# Substitutions in a nanobody directed against 8-oxo-dGTP diphosphatase

The target was 8-oxo-dGTP diphosphatase from Betaproteobacteria, possibly represented here by a single domain. Its binding site comprised strands and adjoining loops, where tryptophans and exposed backbone lay among charged side chains.

Target sequence: MAIDVAAGVLLNRQGEVLLAQRPKGKVYEGWWEVPGGKFEAGETAHEALARELDEELGLRIDHSSAWCTREYHYPHGHVRLHFRRVWHWWGEPRSMESQAFAWVDPRKPREAGVWPLLPATEPLMTWLALPSLLNCADPRLDQIDWLEVQSADEAQSSDEAQALVEAQSAKHTKPIYLRRGDQYWDVLRLAGESYCSSSDGISSPGTR

Starting nanobody (VHH) sequence: EVQLVESGGGLVQAGGSLRLSCVASGITIEDNSLAWYRQPPGNERDWVATIYRELGYYADSVKGRFTVSRDNAKNTLYLQMNSLEPEDTATYYCWDVQNKIWGQGTLVTVSS

Residues were numbered sequentially along each chain, without an antibody scheme. All structures and binding effects were computed from modelled interfaces rather than measured.

Initially, the binder's CDR2 lay against the target stretch from Gln21 to Trp31, while its framework and CDR3 met the target loop from Arg110 to Pro116. Each variant was made by substituting binder residues in the incumbent, the best design up to that point, and was compared with it.

## 1. Thr50Ser + Tyr57Thr + Trp95Phe

Predicted binding by the Thr50Ser + Tyr57Thr + Trp95Phe variant surpassed that of the starting design. In CDR2, Ser50 lost threonine's hydrogen bond to the target Trp115 backbone, and Thr57 kept only the packing against target Gly30 from tyrosine's broader contacts. In CDR3, Phe95 stayed against target Gly113 but lost the hydrogen bond to the Ala112 backbone.

The binder shifted, bringing its Tyr52 from target Gln21 onto Gln99 and Ala100. The smaller side chains may together have permitted a better fit, and all three were carried forward.

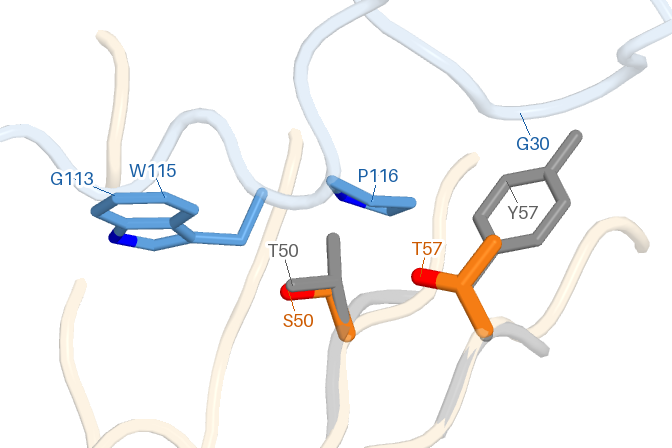
Tyr57Thr and Thr50Ser (old side chains gray, new orange) near target Gly30, Gly113, Trp115 and Pro116 (blue), with the old binder laid onto the new pose. These views use one predicted model apiece and draw its polar contacts as dashes; the text goes by what most predictions agree on, which may be fewer bonds.

## 2. Ser50Asn + Tyr52Thr + Val97Thr

After Ser50Asn + Tyr52Thr + Val97Thr, the binder was predicted to bind far more loosely. In the incumbent, Ser50 had grazed target Gly113 and Trp115, Tyr52 had covered target Gln99 and Ala100, and CDR3 Val97 had rested on target Gly113. The variant could not be placed reliably. Lost aromatic and nonpolar surface was a plausible cause, although no substitution was isolated.

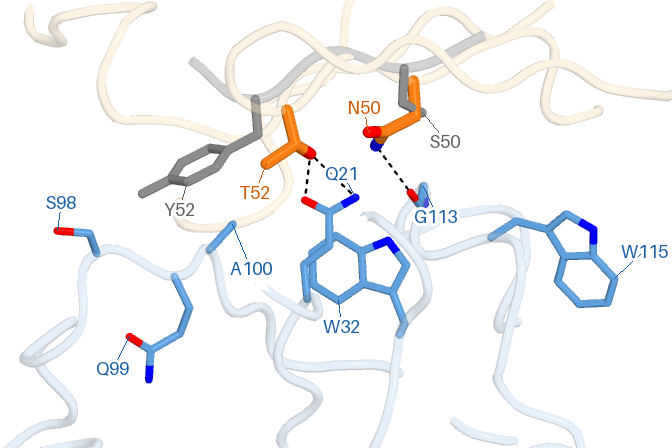
Tyr52Thr and Ser50Asn with target Gln99, Ala100, Gly113 and Trp115.

## 3. Ser33Thr + Thr57Ala + Asn99His

Incorporating Ser33Thr + Thr57Ala + Asn99His was expected to reduce affinity sharply. Ser33 in CDR1 had only brushed target Gln21, Trp32 and Ala100, Thr57 had packed against target Gly30, and Asn99 in CDR3 had lacked a steady partner. No dependable complex emerged, and these sparse earlier contacts did not explain so large a loss.

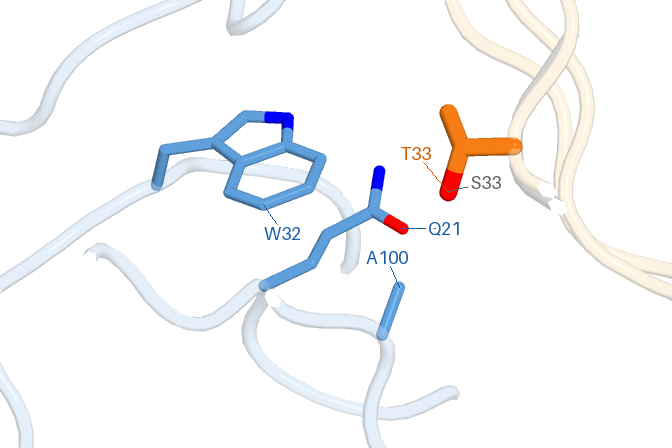
Ser33Thr near target Gln21, Trp32 and Ala100, with the variant laid onto the earlier pose.

## 4. Tyr52Lys + Leu55Ser + Lys100Val

Under Tyr52Lys + Leu55Ser + Lys100Val, modelled affinity moved steeply downward. Tyr52 had lain on target Gln99 and Ala100, and CDR2 Leu55 on target Glu29 and Gly30. Lys100 in CDR3 had formed a salt bridge with target Glu16 and a hydrogen bond to the Trp103 backbone. The variant's placement was uncertain, perhaps because packing surface and a paired charge were removed together.

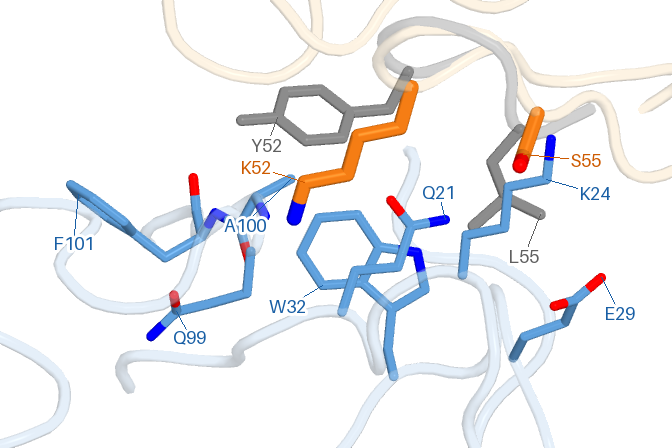
Tyr52Lys and Leu55Ser, superposed on the earlier pose, near target Glu29, Gln99 and Ala100.

## 5. Ser50Val + Thr57Asp + Gln98Met

In predicted binding, Ser50Val + Thr57Asp + Gln98Met made the binder far inferior to the incumbent. Ser50 had sat at the edge of target Gly113 and Trp115, Thr57 had contacted target Gly30, and CDR3 Gln98 had hydrogen-bonded to the target Phe101 backbone. With no trustworthy new pose, the loss of polar groups and the added charge both remained possible explanations.

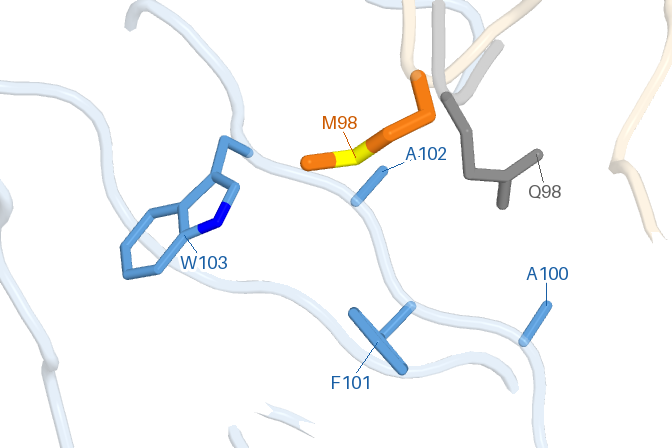
Gln98Met, overlaid on the earlier pose, beside target Ala100, Phe101, Ala102 and Trp103.

## 6. Phe95Glu

For Phe95Glu, the model expected binding to fall substantially. The phenyl ring had rested on target Gly113, whereas the glutamate variant had no well-defined position. Glycine leaves its backbone open to a flat ring, and a carboxylate there would probably have shed water without a compensating positive partner.

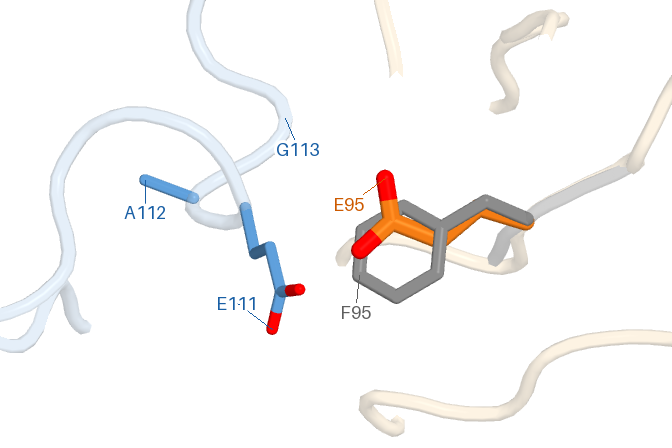
Phe95Glu, laid onto the earlier pose, beside target Glu111, Ala112 and Gly113.

## 7. Ser50Ala

Computed binding by the Ser50Ala variant trailed that of the incumbent by a wide margin. Ser50 had made only glancing contact with target Gly113 and Trp115, yet removing its hydroxyl left no convincing complex. The contacts did not account for this sensitivity.

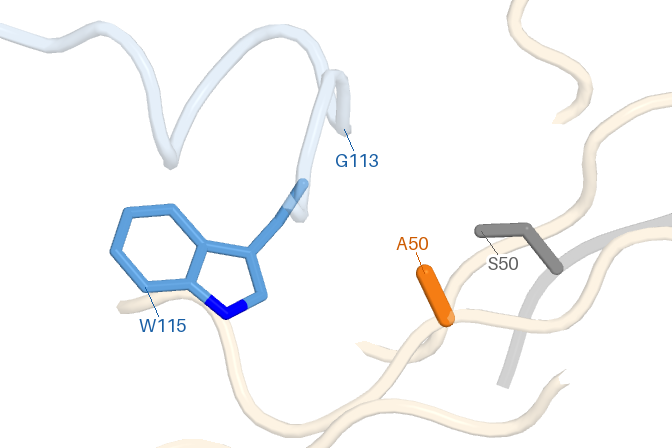
Ser50Ala with target Gly113 and Trp115.

## 8. Glu54Asp

After Glu54Asp, the binder was predicted to bind much more tightly. Glu54 in CDR2 had scarcely touched target Lys24, whereas Asp54 formed a salt bridge with it. Because the charge was unchanged, the shorter, less flexible side chain probably positioned its carboxylate better. Although binder Lys100 lost its salt bridge to target Glu16, this variant became the incumbent.

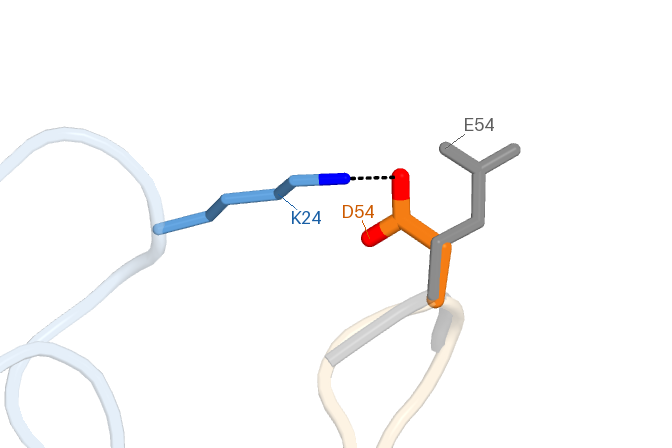
Glu54Asp with target Lys24.

## 9. Ser33Trp + Tyr52Asn + Lys100Tyr

Incorporating Ser33Trp + Tyr52Asn + Lys100Tyr greatly reduced predicted affinity. Ser33 had skimmed target Trp32 and Ala100, Tyr52 had packed against target Gln99 and Ala100, and Lys100 had hydrogen-bonded to the target Trp103 backbone. The new contacts could not be established. Crowding at binder position 33 and loss of the ring at 52 were both possible contributors.

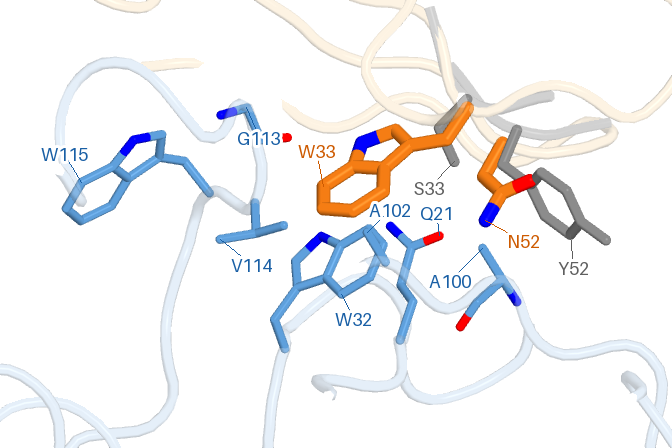
Tyr52Asn and Ser33Trp, superposed on the earlier pose, near target Gln21, Trp32 and Ala100.

## 10. Ser33Leu

Under Ser33Leu, computed affinity moved downward. Leucine packed against target Trp32, which serine had only grazed, but binder Phe95 lost its packing on target Gly113. The added bulk may have gained a local contact at the expense of a more useful one.

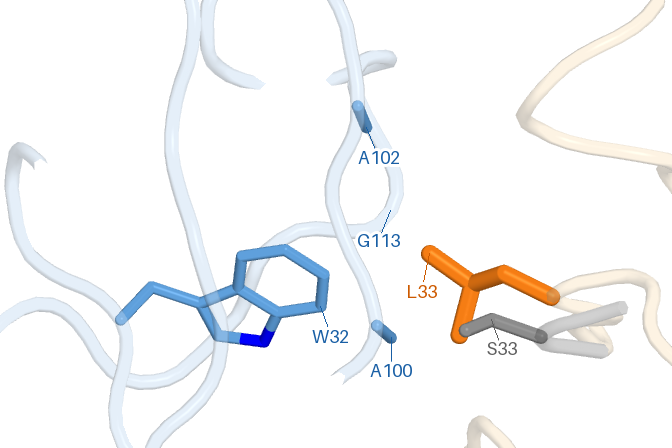
Ser33Leu with target Trp32, Ala100, Ala102 and Gly113.

## 11. Asp54Val + Leu55Arg + Val97Trp

In modelled binding, Asp54Val + Leu55Arg + Val97Trp left the binder markedly inferior to the incumbent. Asp54 had paired with target Lys24, Leu55 had lain against target Glu29 and Gly30, and Val97 had met target Gly113. No reliable arrangement was found. Removing an acid while adding a base near target Lys24 may have been unfavorable, as may the bulk of tryptophan.

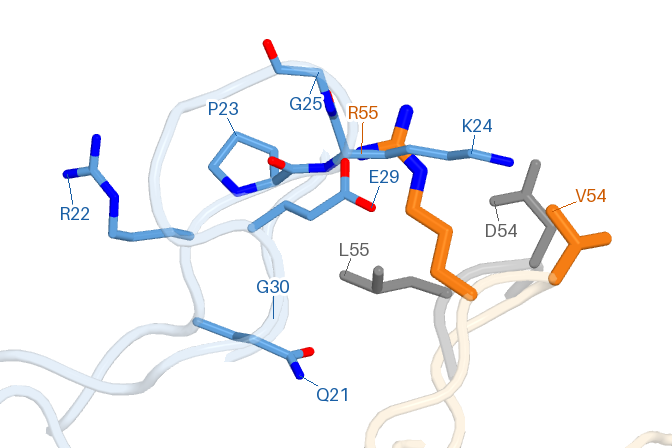
Leu55Arg and Asp54Val, overlaid on the earlier pose, near target Lys24, Glu29 and Gly30.

## 12. Phe95Asp

For Phe95Asp, the model expected a large fall in binding. Phe95 had packed against target Ala112 and Gly113, and without it the complex was poorly defined. As with glutamate, an acid seemed ill suited to replace a ring on this uncharged patch.

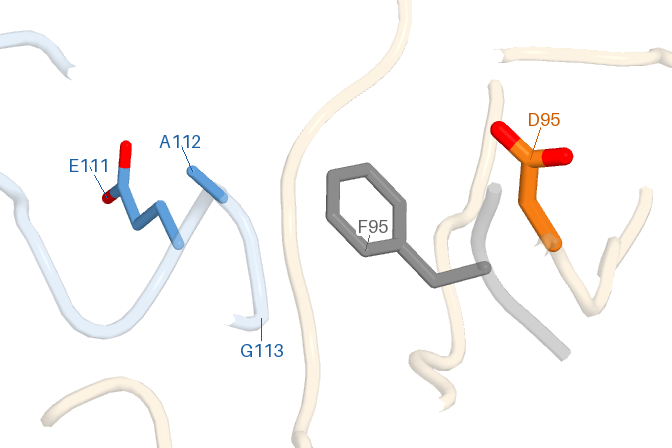
Phe95Asp with target Glu111, Ala112 and Gly113.

## 13. Ser33Thr + Thr57Gly + Phe95Trp

Predicted binding by the Ser33Thr + Thr57Gly + Phe95Trp variant lagged far behind that of the incumbent. Ser33 had lightly touched target Trp32 and Ala100, Thr57 had rested on target Gly30 and Pro116, and Phe95 on target Ala112 and Gly113. The variant's pose remained unresolved. Glycine removed a packing side chain while the other substitutions added bulk, and these effects could not be separated.

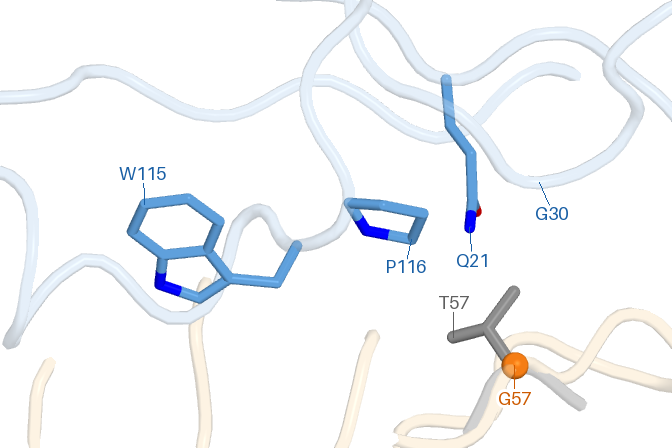
Thr57Gly, laid onto the earlier pose, near target Gly30, Trp115 and Pro116.

## 14. Asp54Tyr

After Asp54Tyr, the binder was expected to bind much more loosely. Neutral tyrosine could not reproduce the salt bridge with target Lys24, and no credible pose was obtained. This supported the inference that a short acid suited the position, although the ring's size may also have mattered.

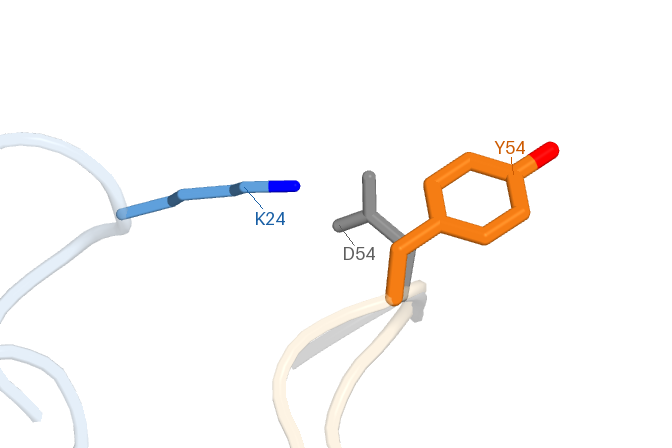
Asp54Tyr with target Lys24.

## 15. Thr57Ile

Incorporating Thr57Ile was predicted to reduce affinity considerably. Isoleucine packed against target Gly30 and Pro116, as threonine had. Binder Ser33 even gained a hydrogen bond to target Gln21, and binder Lys100 regained its salt bridge with target Glu16. The contacts thus did not explain the loss, though threonine's hydroxyl or smaller size may have been important.

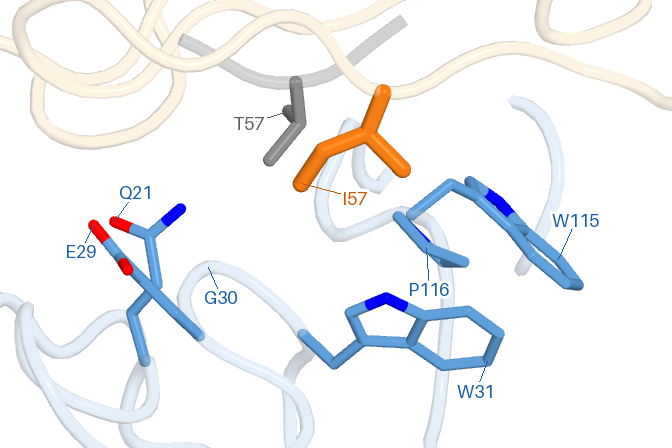
Thr57Ile with target Gln21, Gly30, Trp115 and Pro116.

## 16. Phe95Trp

Under Phe95Trp, predicted affinity moved sharply downward. Restoring the original tryptophan preserved packing on target Ala112 but lost it on Gly113, and a regained salt bridge between binder Lys100 and target Glu16 did not compensate. Taken with the acidic variants, this suggested that the position needed a nonpolar ring of about phenylalanine's size in this pose.

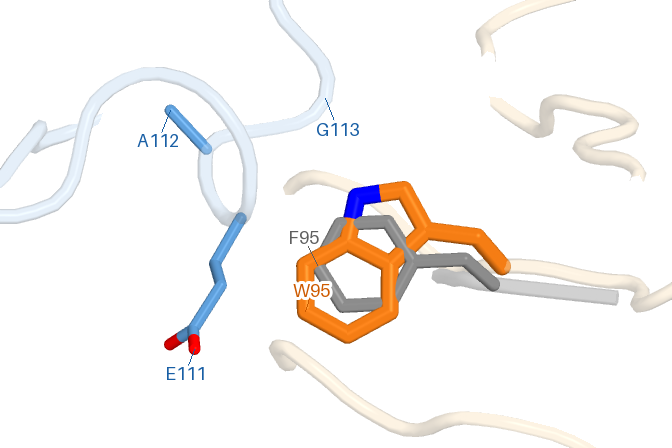
Phe95Trp with target Glu111, Ala112 and Gly113.

## 17. Tyr52Phe

In computed binding, Tyr52Phe made the binder superior to the incumbent. Phenylalanine packed against target Gln99 and Ala100 just as tyrosine had, so the contacts did not reveal the source of the gain. Removing a hydroxyl with no evident target partner may have made the ring easier to bury. The substitution was carried forward.

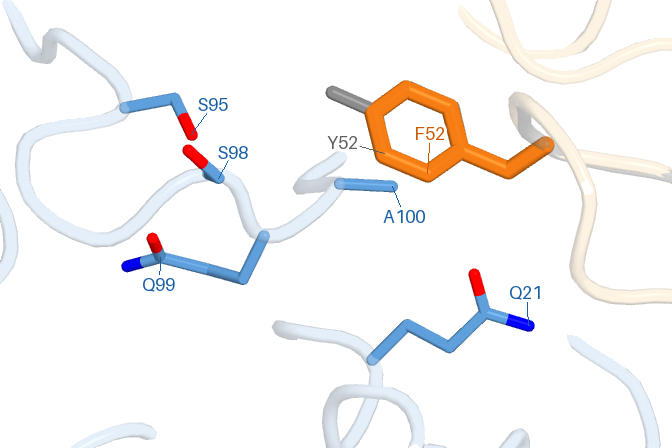
Tyr52Phe with target Gln21, Ser98, Gln99 and Ala100.

## 18. Thr57Asp

For Thr57Asp, the model expected binding to fall steeply. In the incumbent, Thr57 had packed against target Gly30 and Pro116 and hydrogen-bonded to the Trp115 backbone. Asp57 instead formed a salt bridge with target Arg110 and lay against Trp115 in a shifted pose. Binder Glu44 and Asp46 lost their own salt bridges to that arginine, and binder Tyr37 lost its packing on target Gly113. The new charge pair apparently came at the cost of the framework's hold on the loop.

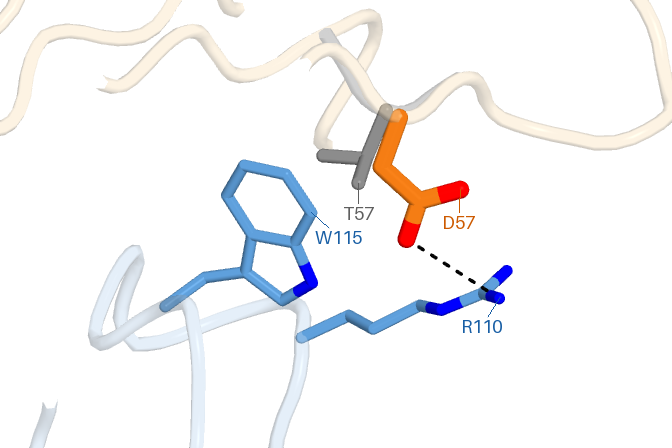
Thr57Asp near target Arg110 and Trp115, with the old binder laid onto the new pose.

## Resulting design

The best design combined Thr50Ser + Tyr52Phe + Glu54Asp + Tyr57Thr + Trp95Phe. It was predicted to bind far better than the starting nanobody, and its interface was modelled with confidence.

Final sequence: EVQLVESGGGLVQAGGSLRLSCVASGITIEDNSLAWYRQPPGNERDWVASIFRDLGTYADSVKGRFTVSRDNAKNTLYLQMNSLEPEDTATYYCFDVQNKIWGQGTLVTVSS

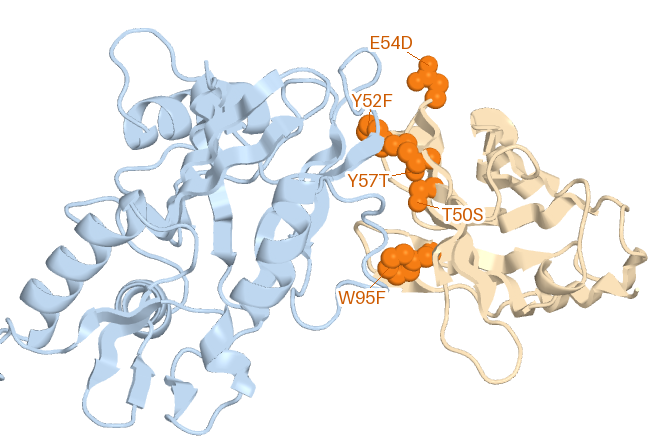
The whole final complex, with the target pale blue, the binder pale orange and side chains differing from the start as orange spheres.

## What the target wanted from a binder

The predictions favored modestly sized side chains fitted closely to the target's loops. Single substitutions supported aspartate at binder position 54, paired with target Lys24, and phenylalanine at both 52, against target Gln99 and Ala100, and 95, against target Gly113. They also favored small hydroxyl-bearing residues: Thr57, beside target Gly30, Trp115 and Pro116, and serine at binder positions 33 and 50, despite the serines' faint contacts.

Unchanged residues carried the rest of the modelled interface, although none of these was tested alone. In the framework, Glu44 and Asp46 paired with target Arg110, while aromatic Tyr37, Trp47 and Trp102 lined the same target loop. Leu55 and Val97 supplied the binder's aliphatic packing, and its Gln98 and Lys100 hydrogen-bonded to the target strand at Phe101 and Trp103, the lysine also pairing with target Glu16.

The predictions disfavored acids at binder positions 57 and 95, alanine at 50, and the bulkier Leu33, Tyr54, Ile57 and Trp95. Additional contacts did not by themselves improve predicted binding, particularly when they displaced existing ones around target Arg110 and Gly113.